# Editing a minibinder against a Bacillota thioesterase domain-containing protein

A tyrosine on one of the target's strands offers its broad ring to a proline, an alanine and a methionine of the starting binder. The rest of the site mixes isoleucines with polar and charged side chains. The target is a thioesterase domain-containing protein from Bacillota, or possibly one domain of it, and its partner is a 76-residue minibinder.

Target sequence: MGNRESFEANMRRRIEAIRHMSDHSIFNELRGTIIDYNYDKKSLTMEFYAGDFHRNGFNIMFGGSLVGMFDITFGTLTSGLGDYDIAPTVQLSTSFLKGIPIGSTVTVKVEAVSTGKTIMNFMGKAFVGEELVGSATGIFKTPRPFKSYH

Starting binder sequence: MSYFEGLTEEEKAEMLREARKARDEVARLYKEKMGKVPPASLMFRFYNEAKELYVTAPDFAKASEALIKKYLEEAR

All structures and binding effects described here come from computation rather than experiment. Each design edits the reference, the best binder so far, and is compared with it.

## Design 1: Lys36Tyr and Ser41Lys

Lys36Tyr with Ser41Lys ranks far worse than the starting binder. Originally, the binder's loop residue Lys36 only grazes target Asp52, while Ser41, in helix 2, hydrogen-bonds to target Glu29 and, backbone to backbone, to Asn28. The variant cannot be placed reliably on the target. A long lysine may fit poorly at position 41, but either edit could be responsible.

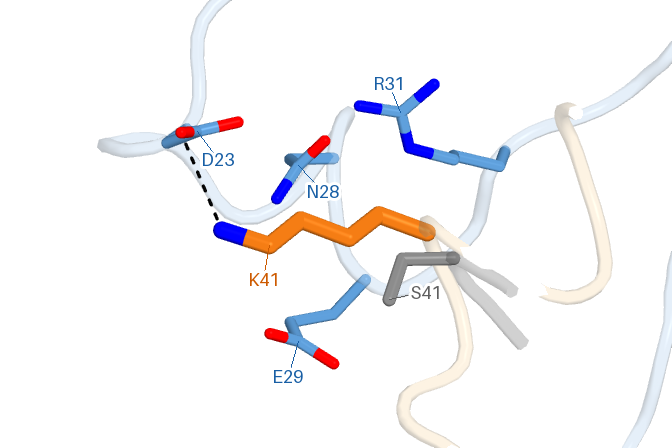
Ser41Lys is shown with the old side chain in gray, the new one in orange, and target Asp23, Asn28, Glu29 and Arg31 in blue. Each close-up shows one of several predicted models, with close polar atoms joined by dashes; the text counts only contacts that most of the models share.

## Design 2: Met1Asn, Met15Gln and Tyr47Phe

Met1Asn, Met15Gln and Tyr47Phe together are predicted to strengthen binding. In helix 2, binder Phe47 keeps the tyrosine's packing against target Thr33 and Ile35 but loses contact with Glu47, including a hydrogen bond. Neither Asn1 nor Gln15 touches the target steadily, and some contacts elsewhere disappear. A plain hydrophobic ring seems sufficient at position 47, although the contacts do not explain the gain. All three edits enter the reference.

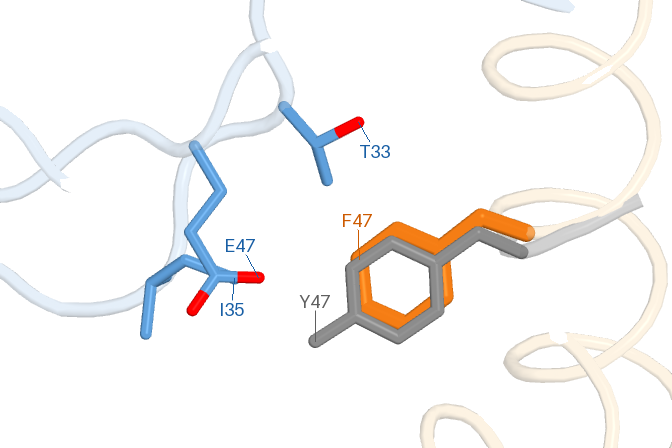
Tyr47Phe is shown beside target Thr33, Ile35 and Glu47.

## Design 3: Phe4His and Asn48Phe

Phe4His with Asn48Phe is predicted to be neutral. Binder position 48 exchanges a hydrogen bond to target Thr33 for packing against Ile15 and Arg19, while position 4 has no persistent contact before or after. The new packing may simply offset the lost bond. Neither edit is kept.

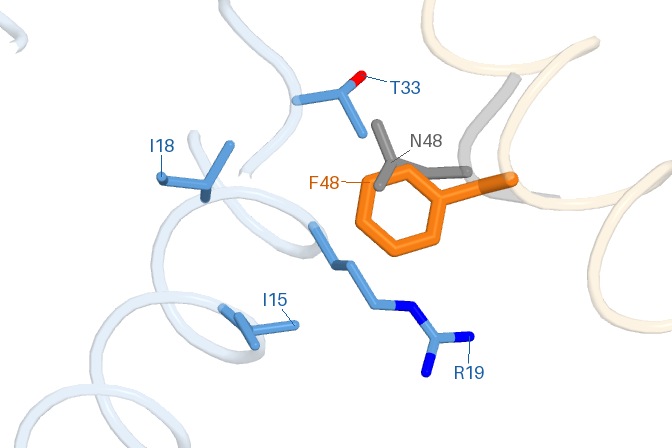
Asn48Phe appears with target Ile15, Ile18, Arg19 and Thr33.

## Design 4: Pro39Lys and Ala40Arg

Pro39Lys and Ala40Arg are predicted to destabilize the complex severely. In the reference, binder Pro39 brushes target Glu29 and Tyr49, and Ala40 rests against both, its backbone hydrogen-bonded to Glu29. No dependable binding geometry emerges for the variant. Long cationic side chains may crowd this close approach, or losing proline may loosen the entry to helix 2.

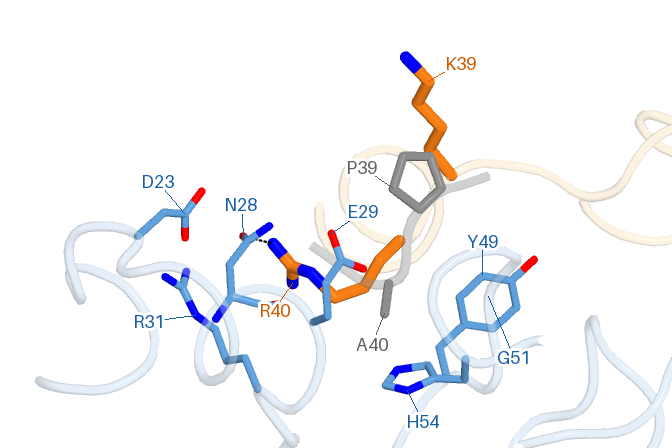
Pro39Lys and Ala40Arg are drawn among target residues including Asn28, Glu29 and Tyr49.

## Design 5: Val37Arg, Phe44Tyr and Asn48Phe

The combination of Val37Arg, Phe44Tyr and Asn48Phe ranks far worse. Beforehand, the binder's loop residue Val37 nestles against target Gly51, Asp52, Ile102 and Gly103, and Phe44, in helix 2, lies on target Ile18, Arg31 and Gly32. Afterwards the binder's placement is uncertain. Since Asn48Phe is tolerated in design 3, suspicion falls on the bulky charge at 37 or the added hydroxyl at 44.

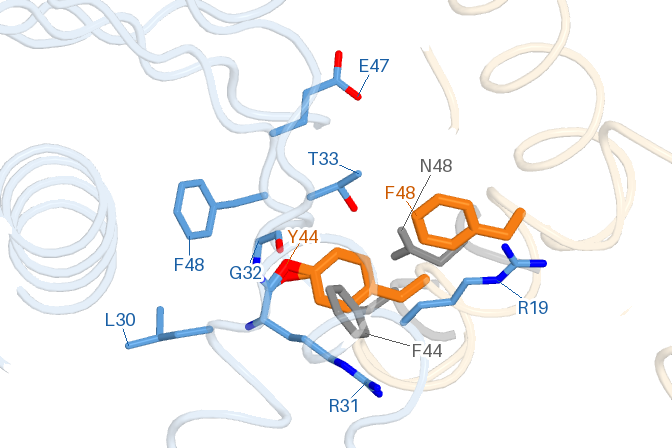
Phe44Tyr and Asn48Phe are shown with target residues including Arg19, Arg31, Gly32 and Thr33.

## Design 6: Ser2Gln and Ser41Asn

Ser2Gln with Ser41Asn is predicted to be beneficial. Binder Asn41 retains serine's backbone bond and packing with target Asn28, and trades the bonds to Glu29 for hydrogen bonds to Asp23, Asn28 and Arg31. Its amide, both donor and acceptor, plausibly reaches partners that serine cannot. Binder position 2 shows no lasting contact in either form. Both edits are carried forward.

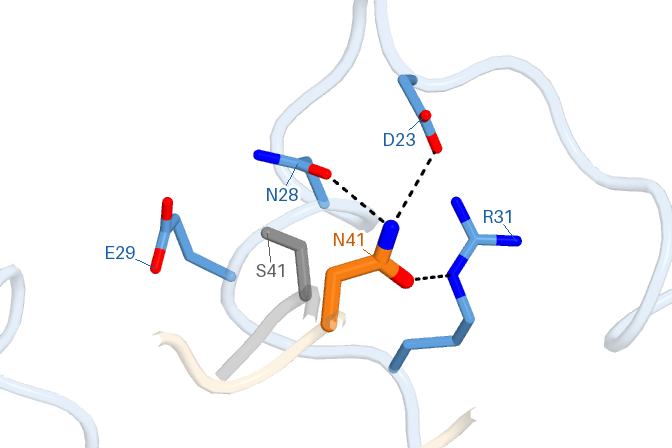
Ser41Asn is drawn with target Asp23, Asn28, Glu29 and Arg31.

## Design 7: Phe4Tyr and Glu52His

Phe4Tyr and Glu52His are predicted to weaken binding. Binder Phe4 skims target Ile15, Ile34 and Ile35, whereas tyrosine skims only Ile15. Neither residue at position 52 holds a steady contact here. Binder Phe44 also loses its packing against target Arg19, but these small shifts offer no clear explanation. The reference stands.

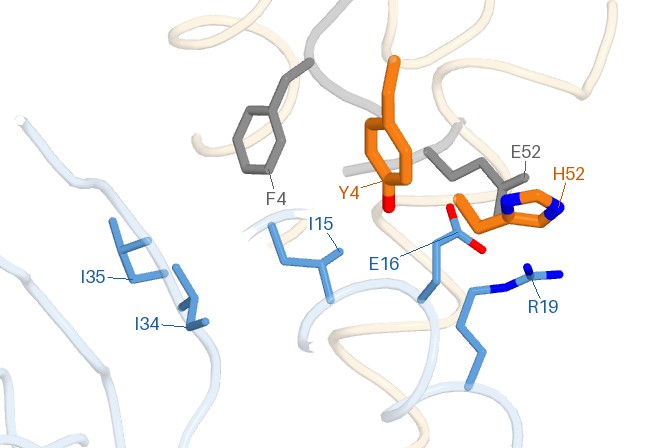
Phe4Tyr and Glu52His appear with target Ile15, Glu16, Arg19, Ile34 and Ile35.

## Design 8: Asn1Met, Asn41Lys and Phe44Arg

Asn1Met, Asn41Lys and Phe44Arg are predicted to be strongly deleterious. The edits remove the binder's hydrogen-bonding amide at 41 and its packed ring at 44, and no convincing complex is found. Both new positive charges would lie near target Arg31, so repulsion is plausible, though the individual effects cannot be separated.

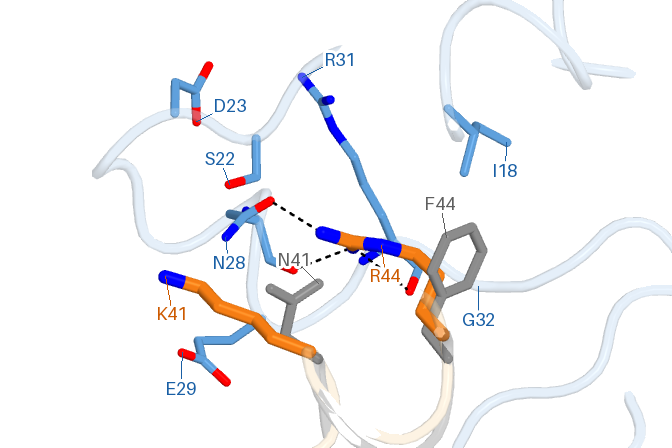
Asn41Lys and Phe44Arg are shown among target residues including Ile18, Asp23, Asn28 and Arg31.

## Design 9: Phe4Trp

With Phe4Trp, the design ranks about the same. The larger ring in the binder's N-terminal loop turns a glancing touch on target Ile15 into packing, and binder Glu5 gains a salt bridge to target Arg12. Contacts from a potentially mobile loop may be worth little. The reference keeps Phe4.

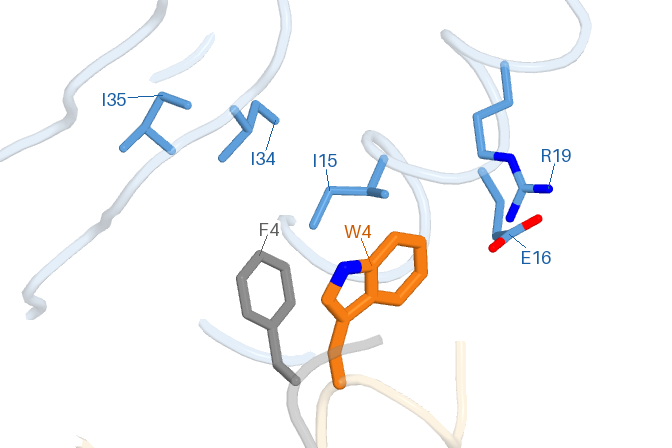
Phe4Trp is shown beside target Ile15, Glu16, Arg19, Ile34 and Ile35.

## Design 10: Leu16Glu, Val37Ser and Phe44Trp

Leu16Glu, Val37Ser and Phe44Trp are predicted to weaken binding greatly. All three binder positions provide packing in the reference, with Leu16 of helix 1 leaning on target Ile35. The variant has no well-defined position on the target. A charge beside isoleucine, a small polar residue at 37 and an oversized ring at 44 could each contribute.

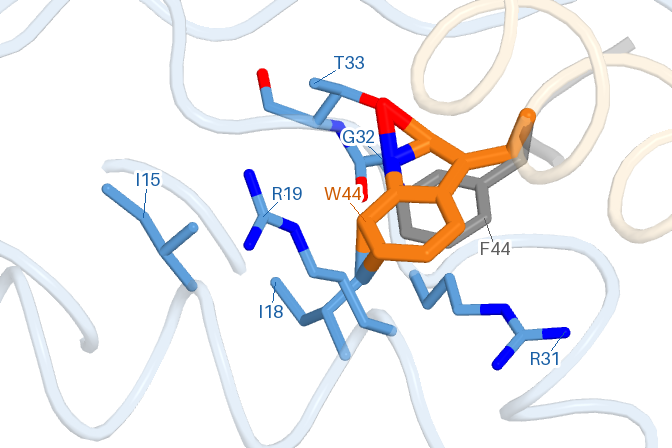
Phe44Trp appears with target Ile15, Ile18, Arg19, Arg31, Gly32 and Thr33.

## Design 11: Phe44Leu

Phe44Leu ranks far worse. The binder's phenylalanine spans target Ile18, Arg19, Arg31, Gly32 and Thr33, and with leucine the complex can no longer be modelled with confidence. This single edit suggests that hydrophobicity is not enough. Glycine leaves the target backbone exposed, and a flat ring probably covers it better than a branched side chain.

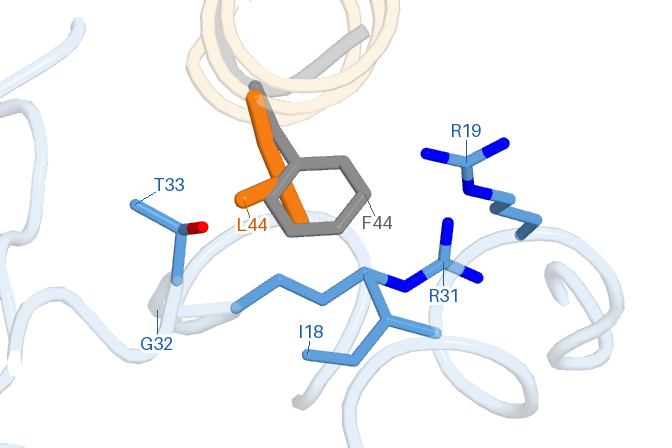
Phe44Leu is drawn with target Ile18, Arg19, Arg31, Gly32 and Thr33.

## Design 12: Asn1Met and Asn41Ser

The reversions Asn1Met and Asn41Ser are predicted to destabilize the complex. Binder Ser41 recovers a hydrogen bond to target Glu29 but gives up the amide's bonds to Asp23, Asn28 and Arg31. Binder Met1 gains a backbone bond to target Arg19. With Gln2 still present, the result supports a role for Asn41 in design 6, without isolating it. Both asparagines stay.

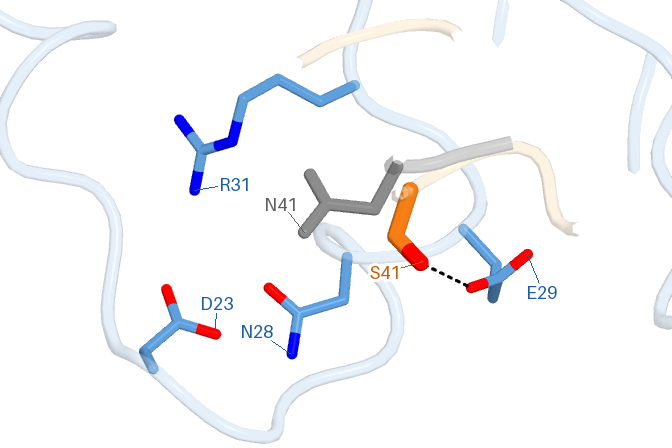
Asn41Ser is shown beside target Asp23, Asn28, Glu29 and Arg31.

## Design 13: Asn41Phe

Asn41Phe is predicted to be highly deleterious. A phenyl ring cannot reproduce the amide's hydrogen bonds to target Asp23, Asn28 and Arg31, and the binder finds no reliable placement. Together with the serine and lysine variants, this suggests a polar niche with room only for a compact side chain.

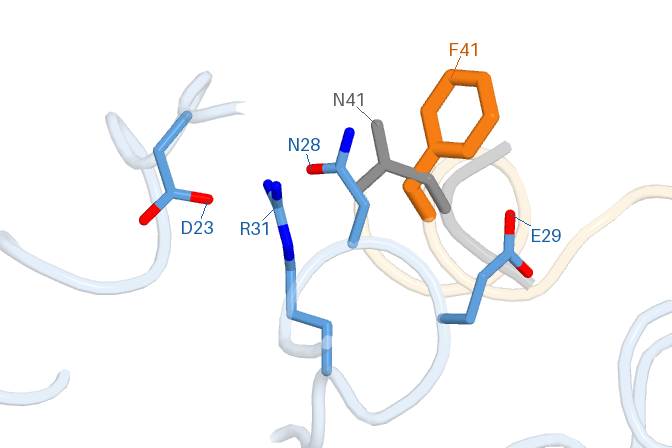
Asn41Phe appears with target Asp23, Asn28, Glu29 and Arg31.

## Design 14: Arg20Tyr

For Arg20Tyr, the prediction is much weaker binding. Arg20 reaches from the binder's helix 1 to form a salt bridge with target Glu47, which neutral tyrosine cannot do. The variant's binding geometry is unresolved, but the lost charge pair is a likely cause.

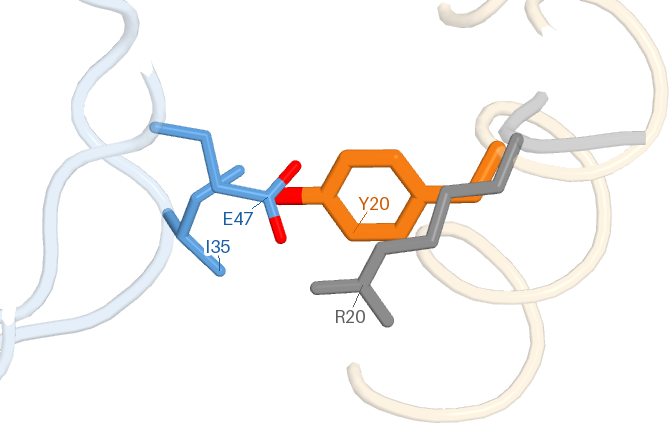
Arg20Tyr is shown with target Ile35 and Glu47, with the variant laid onto the reference's pose.

## Design 15: Phe44Asn and Asn48Glu

Phe44Asn with Asn48Glu ranks far worse. Binder Asn44 hydrogen-bonds to target Thr33 and the Arg31 backbone, but of the ring's packing it keeps only that with Arg31. Binder Glu48 loses asparagine's bond to target Thr33, merely grazing that residue and Arg19. The new polar bonds apparently cannot make up for these losses.

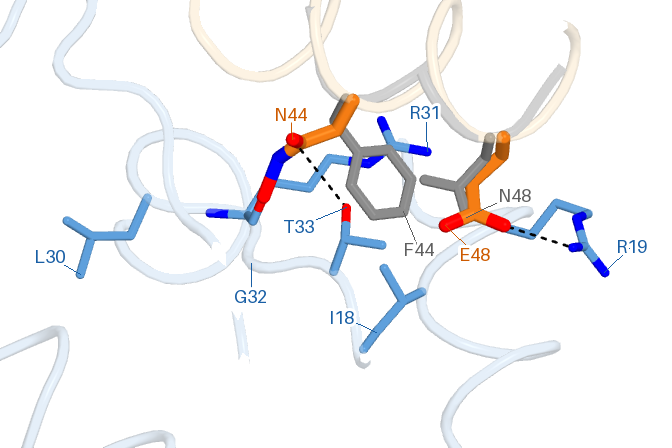
Phe44Asn and Asn48Glu are drawn with target Ile18, Arg19, Leu30, Arg31, Gly32 and Thr33.

## Design 16: Lys51Leu

Lys51Leu is predicted to stabilize the complex greatly. In helix 2, binder Lys51 makes only light contact with target Thr33 and Ile34, and leucine just brushes Thr33, so direct contacts explain little. Elsewhere, binder Tyr3 gains a hydrogen bond to the backbone of target Ile34, and binder Phe4 settles against target Ile35. Removing a charge beside this strand may help the N-terminal loop lie against it. This design becomes the reference.

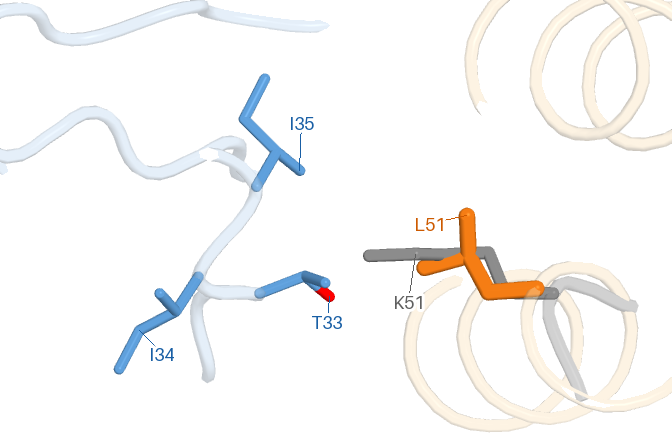
Lys51Leu is shown beside target Thr33, Ile34 and Ile35.

## Design 17: Phe44Met

Phe44Met is predicted to weaken binding sharply. The binder's methionine keeps contact with target Arg31 and Thr33 but leaves Ile18, Arg19 and Gly32 for the target's Glu47, Phe48 and Tyr49. Binder Arg45 also comes close to the like charge of target Arg31. As with leucine, a nonaromatic side chain seems unable to stand in for the ring, and the edit is dropped.

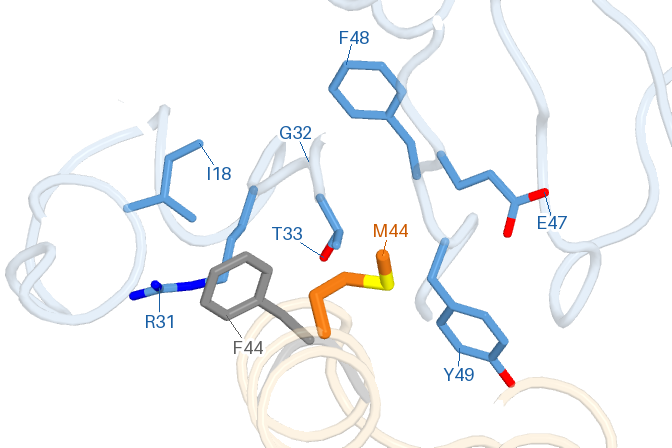
Phe44Met appears with target Ile18, Arg31, Gly32, Thr33, Glu47, Phe48 and Tyr49.

## The final design

Design 16 is the best overall. It carries Met1Asn, Ser2Gln, Met15Gln, Ser41Asn, Tyr47Phe and Lys51Leu, ranks far better than the start, and has a confidently predicted interface.

Final binder sequence: NQYFEGLTEEEKAEQLREARKARDEVARLYKEKMGKVPPANLMFRFFNEALELYVTAPDFAKASEALIKKYLEEAR

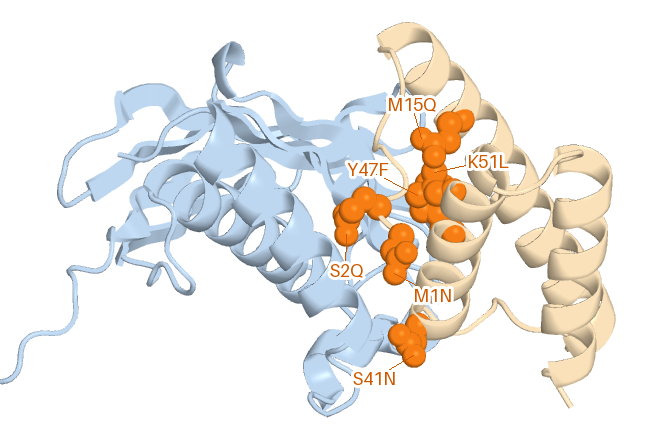
The final complex shows the target in pale blue and the binder in pale orange, with side chains that differ from the start as orange spheres.

## What this target wants from a binder

The predictions favor an interface built around the binder's helix 2. Position 44 calls for phenylalanine, covering target Gly32 and its neighbors. Position 41 suits a compact polar residue, preferably asparagine, bonding to target Asn28 and Arg31. Leucine is strongly preferred to lysine at 51, perhaps indirectly, and phenylalanine suffices at 47 against target Thr33 and Ile35. From helix 1, Arg20 supplies a positive partner for target Glu47.

Binder Leu16, Val37, Pro39 and Ala40 seem worth preserving, although they are changed only alongside other edits. Binder positions 4 and 48 look more tolerant, but extra packing there brings no predicted gain.

The predictions argue most clearly against aliphatic replacements for Phe44, a bulky ring at 41, and tyrosine in place of Arg20. With less certainty, they also disfavor other residues at 44 and new lysines or arginines between binder positions 37 and 44.